# Reading a minibinder's interface with a kanamycin acetyltransferase

We start with an 86-residue minibinder lying across a Streptomyces kanamycin acetyltransferase, or possibly one domain of it. Every structure and binding effect here is predicted by computation, and none is measured at the bench.

Target: MRADRGGARRGAARRDQGQPTVEGDAEILGRIVREPDVAAWWSPPKDYGRMLAVLAGGEVVGAIRFHEETDPEFRHAGIDVFLAARHHGKGLGTDAVRTLARRLVRERGHHRLVIDPAAANEAAIRSYVKVGFRPVGVLRAYWRDHRTGRWEDGLLMDLLARELT

Starting design: MSKERRERLERKYFQIAKSYPDLQGADGDGDAEGVELVEVPDEIADAHFEYLEQLFEESGDPDAAPEIPDEALEALNERLSAWRAQ

Modelled complex:
């Protein structure tokens, strides 16, 4: 049996004293964030320069973008890509995603990347596996298919920097 | 355009691309020689998404599932090529 001394503290100490106007800031931010335009401002846009054109032979064949979680304790980047249909089947999507992933790891210091293709898109999933992405899980009813209006599944995939090919 | 509006449009149109699986960068078993990734200047990206908005608004058919139009990629190519030639 361990006997602990009931500690009479000389005063209650908050572990995180010294934050300026914490209650005021939280209340103000709460009211501000509920407005649509201000909600976008409070959750600031991800880093600029995130859209890139995908070129093959000097021609734009698609677009690729990345988005970053800016909280350093949850740091990661996500990738979205598309190619015009006439350019599929040539390895361009794999190369585009790999090229951007290398920049995100080497130049922007990310250790973890994500991508979330449609779960039914086997070709895209194979392309991302070639880059080093692994399936994490199905995102049920994740996105609305514009053609059908139905909610469709996504596949969350992730990659650690050391797995990048 | 504002940064917030541009981010919203980027999410919208890359999400629309998920509706067309053959547009999500699927390359199957192909291997390509290196692509080039070119950062798109803000004014060109703004023009690209404004043009996409115009094309989708002008289509006006709720029963048609509009693809991201080749016209938008062609215009992006022209603007980007002109900018790079400066």

The binder's first helix sets F14 against the target's sheet, with E7 and E10 beside target R65. A long loop passes the target's G91 and leads into a short strand, which pairs with the target strand carrying A53 and L55. Two more helices reach target M51 and F82.

Each candidate carries substitutions in the binder and is compared with the template, the best design so far.

## E4->A and Q24->L

This candidate ranks about level with the template, which stays. Position 4, in the first helix, has no lasting target contact either way. In the loop, leucine gives up glutamine's hydrogen bond to target N121, so that bond seems dispensable.

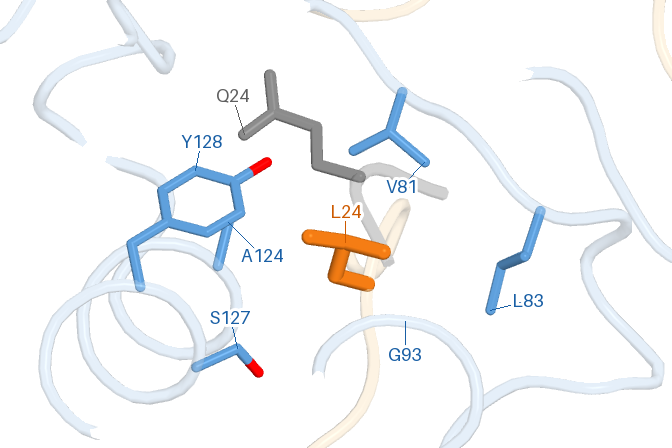
Q24->L near target A124 and S127, with the old binder laid onto the new pose; old side chains are gray, new ones orange and target residues blue. The close-ups each come from a single predicted structure, whose polar contacts are dashed; the discussion ignores those that don't recur across predictions.

## K3->E and L37->R

With these substitutions we expect a far weaker binder. L37, on the strand, nestles among target L52, V54, I64 and L100. Arginine leaves that greasy pocket for target D95 and T99, and its new salt bridge probably cannot repay the lost burial. Position 3 also leaves target Y48, so the cost may be shared.

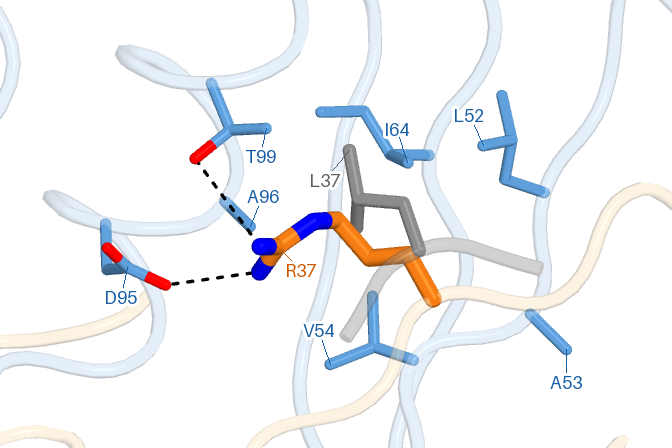
L37->R among target L52, V54, I64, D95 and T99.

## V38->T and D70->R

The ranking hardly moves. Threonine, shaped much like valine, keeps the backbone pairing with target A53 and the contact with L55. In the third helix, position 70 loses its salt bridge to target R86, apparently at little cost.

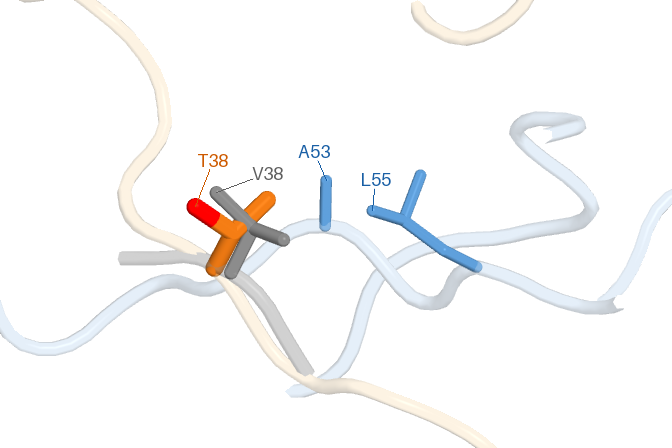
V38->T beside target A53 and L55.

## L23->V, E33->I and F49->D

This candidate ranks far worse. Loop residue 23 loses its backbone hydrogen bond with target L83 and lies against H88 and A123 instead. In the second helix, aspartate abandons the contact F49 makes with target M51, a nonpolar partner ill suited to a charge. Position 33 stays peripheral. Either loss could matter.

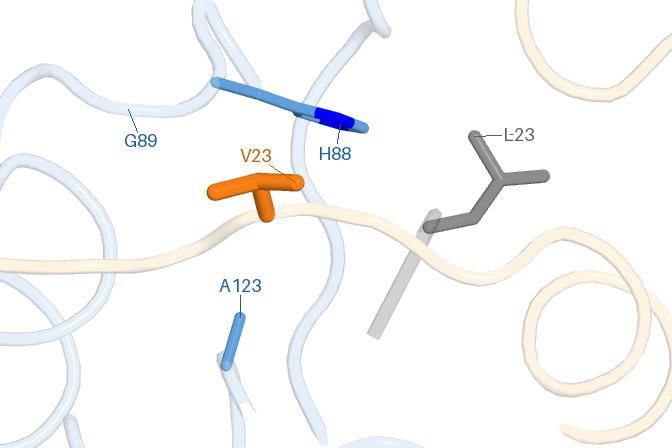
L23->V near target H88, G89 and A123, with the old binder overlaid on the new pose.

## Q24->S, G30->Q and F49->M

Here the prediction is a weaker binder. Serine still hydrogen-bonds to target N121, methionine still meets target M51, and the loop's new glutamine rests on target G89 and K90. With so much preserved, the contacts offer no clear explanation.

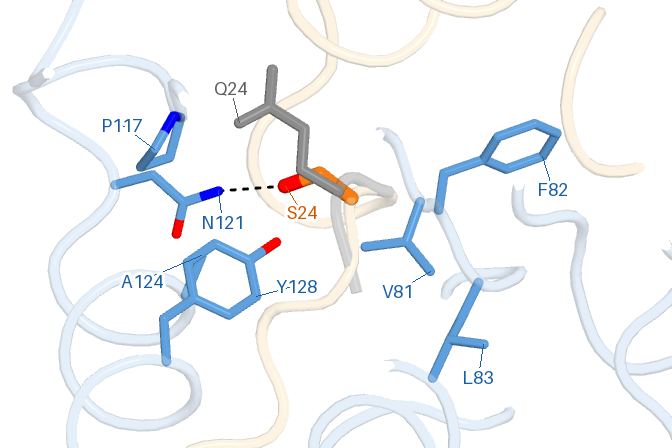
Q24->S with target V81, L83 and N121.

## Y20->L and G34->N

The pair ranks worse than the template. Y20 lies against target R147, as aromatic rings often do with arginine, and leucine loses that contact. Asparagine keeps the backbone bond from position 34 to target D95, though it may strain a loop that suits glycine's flexibility.

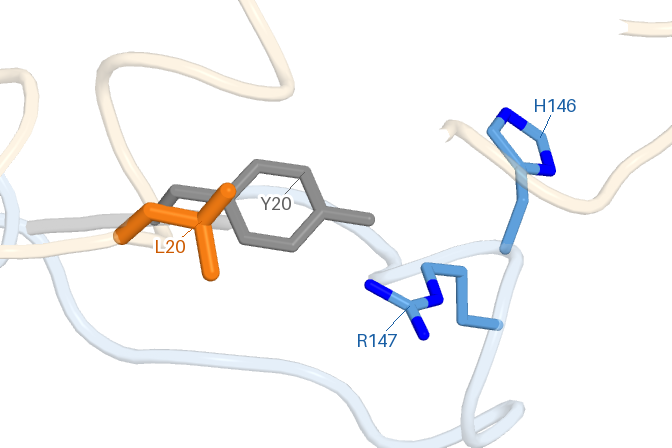
Y20->L beside target H146 and R147.

## K3->E and P21->E

We expect weaker binding from this candidate. Position 3 again lets go of target Y48. At loop position 21, glutamate only grazes the target, as proline does, so it brings a charge without finding a firm partner. We cannot separate the two effects.

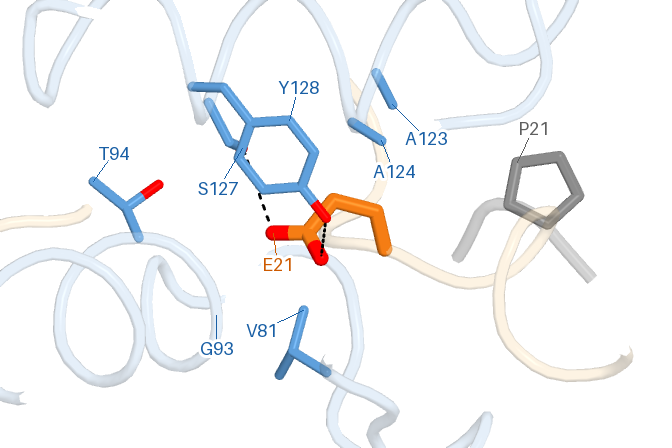
P21->E near target V81, A124 and Y128, with the old binder laid onto the new pose.

## V40->G and A45->E

These substitutions rank far worse. Just past the strand, V40 covers target M51, L52 and A53 and pairs its backbone with M51. Glycine loses all of this, plausibly loosening the strand's end. Glutamate in the second helix merely brushes target M51 and offers little in return.

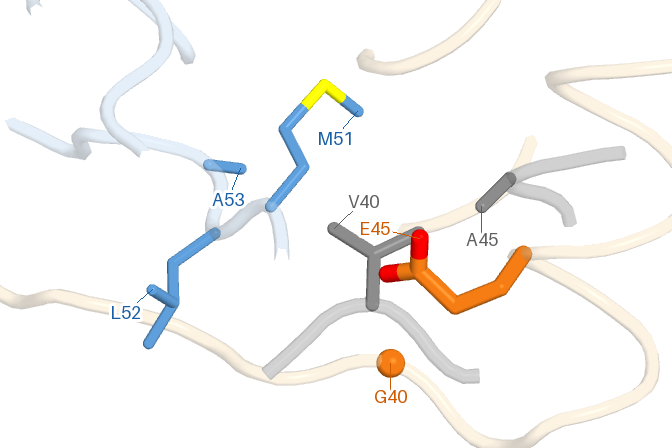
V40->G and A45->E beside target M51, L52 and A53.

## P21->Y and A32->V

This candidate is expected to bind about as well as the template. Tyrosine reaches target F82, A84, A85 and H88. Further along the loop, valine keeps target G91 but loses L92 and the backbone bond with K90. Gain and loss may cancel.

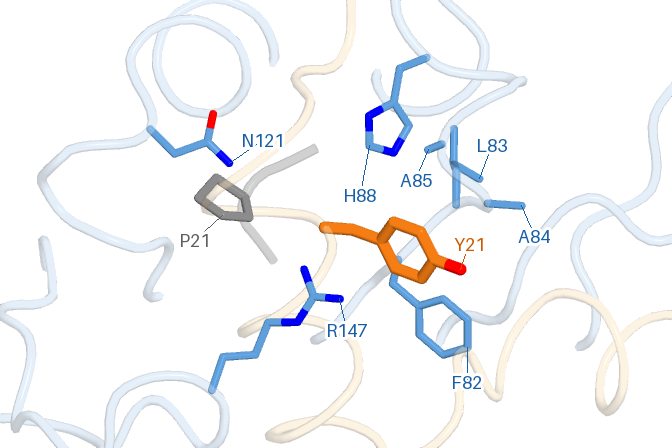
P21->Y with target F82, A84, A85 and H88.

## R11->Q, I68->Y and L76->D

The result ranks far worse. Position 11 only skims target R65 before and after, while Y68 gains contact with target F82 and A84. L76, in the third helix, lies lightly against target M51 and V60, and a charge there may disturb the binder's own packing. The first helix also loses its hold on target Y48 and R65.

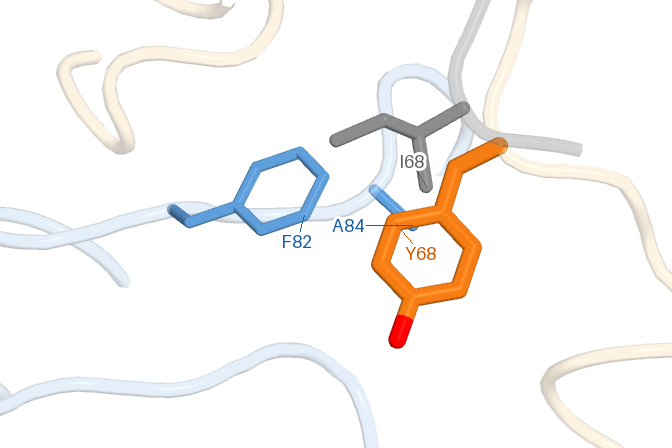
I68->Y against target F82 and A84, with the old binder overlaid on the new pose.

## F49->Q and L76->Q

A much weaker binder is expected here. Both substitutions make a hydrophobic helix position polar: Q49 scarcely reaches target M51, and Q76 has no lasting target contact. The first helix again loses target Y48 and R65, hinting that these side chains support the binder's overall shape.

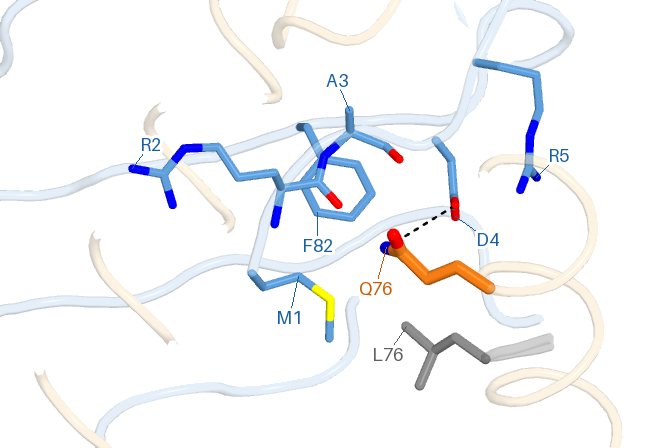
L76->Q with target M1, R2 and F82, the old binder laid onto the new pose.

## R6->E, F14->A and L23->Q

This combination ranks far worse, and the binder shifts on the target. F14 fills a broad patch spanning target A63 to R65 and D80 to F82, which alanine is too small to cover. That is a likely cause, but position 6 also leaves target Y48, and position 23 trades its backbone bond with target L83 for one with G89.

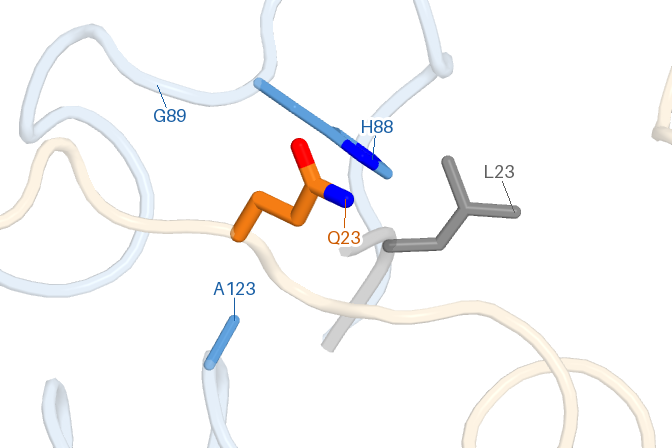
L23->Q near target H88, G89 and A123, with the old binder overlaid on the new pose.

## E7->Q, Y20->H and D22->E

The ranking is essentially unchanged. Glutamine drops the salt bridge to target R65, which therefore looks optional. Histidine keeps a flat ring against target R147, and E22 retains the backbone bond to target H88 while touching A85.

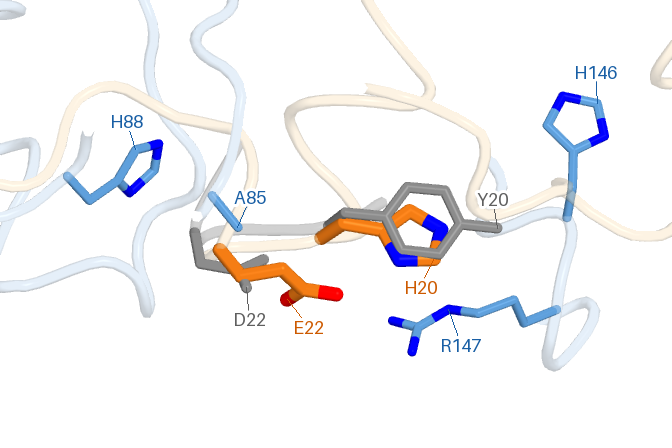
D22->E and Y20->H with target A85, H88, H146 and R147.

## K3->Y and K18->T

This candidate is expected to be a weaker binder. At the end of the first helix, K18 forms a salt bridge with target D116 and lies along W143. Threonine, short and neutral, does neither, and its backbone bonds to target N121 instead. Y3 also loses target Y48, so both changes may contribute.

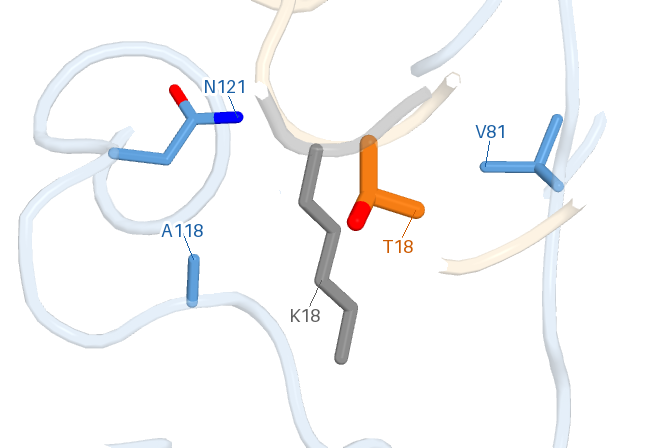
K18->T near target V81, A118 and N121, with the old binder laid onto the new pose.

## G30->A, D31->E and L73->F

This candidate ranks far better and becomes the template. In the third helix, L73 touches target F82 and A84; phenylalanine keeps them and spreads onto V60, G62, A63 and L83, apparently filling spare room on the sheet. In the loop, A30 rests on target K90 and bonds through its backbone to K130, while the longer E31 reaches K130 for a salt bridge. All three could help, and none is tested alone.

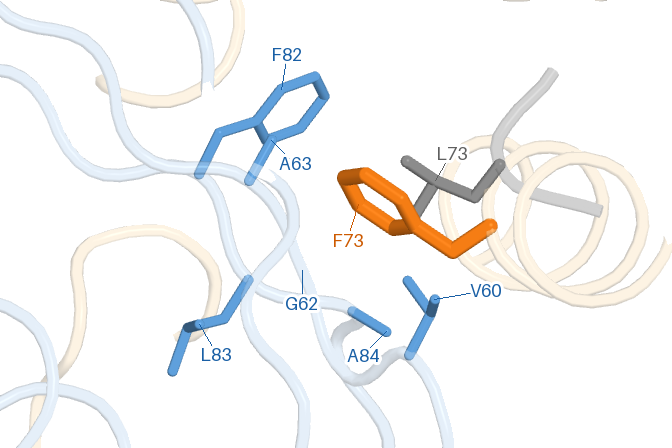
L73->F among target V60, G62, A63, F82, L83 and A84.

## Y51->R and P69->A

Built on the new template, this pair is expected to be a stronger binder and is carried forward too. Binder position 51, in the second helix, makes no lasting target contact either way, and position 69 touches target F82 before and after. These contacts do not explain the gain; alanine may simply suit the third helix better than proline.

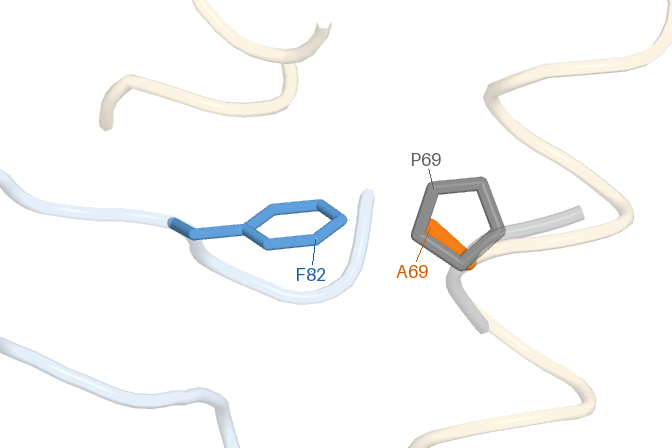
P69->A beside target F82.

## What this target wants

The best design overall combines G30->A, D31->E, L73->F, Y51->R and P69->A. It ranks far better than the start, with a confidently predicted interface.

Final design: MSKERRERLERKYFQIAKSYPDLQGADGDAEAEGVELVEVPDEIADAHFERLEQLFEESGDPDAAPEIADEAFEALNERLSAWRAQ

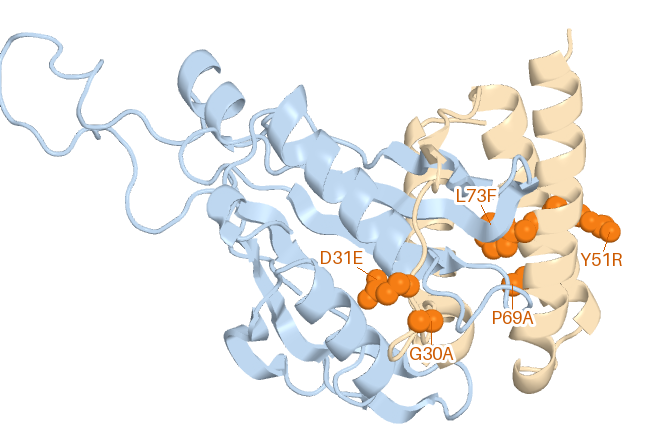
The final complex, target pale blue and binder pale orange, with side chains that differ from the start as orange spheres.

Because substitutions always arrive together, advice on single positions is inference. The predictions favor a hydrophobic center: phenylalanines at binder positions 14 and 73 on the sheet around target A63 and F82, leucine at 37 in the pocket by target I64 and L100, and valine at 40 over target M51. They also favor keeping L23, F49 and L76, along with the strand's backbone pairing.

Around that center, the predictions favor lysine at 18 for target D116, a ring at 20 for target R147, and alanine at 30 with glutamate at 31 for target K130. A69 and R51 are favored as a pair. K3 is worth keeping, since every candidate replacing it ranks lower, whereas positions 4, 7, 22, 38 and 70 appear tolerant.

What the predictions disfavor most is shrinking the central hydrophobic side chains or making them polar or charged, even when a new salt bridge comes with the exchange.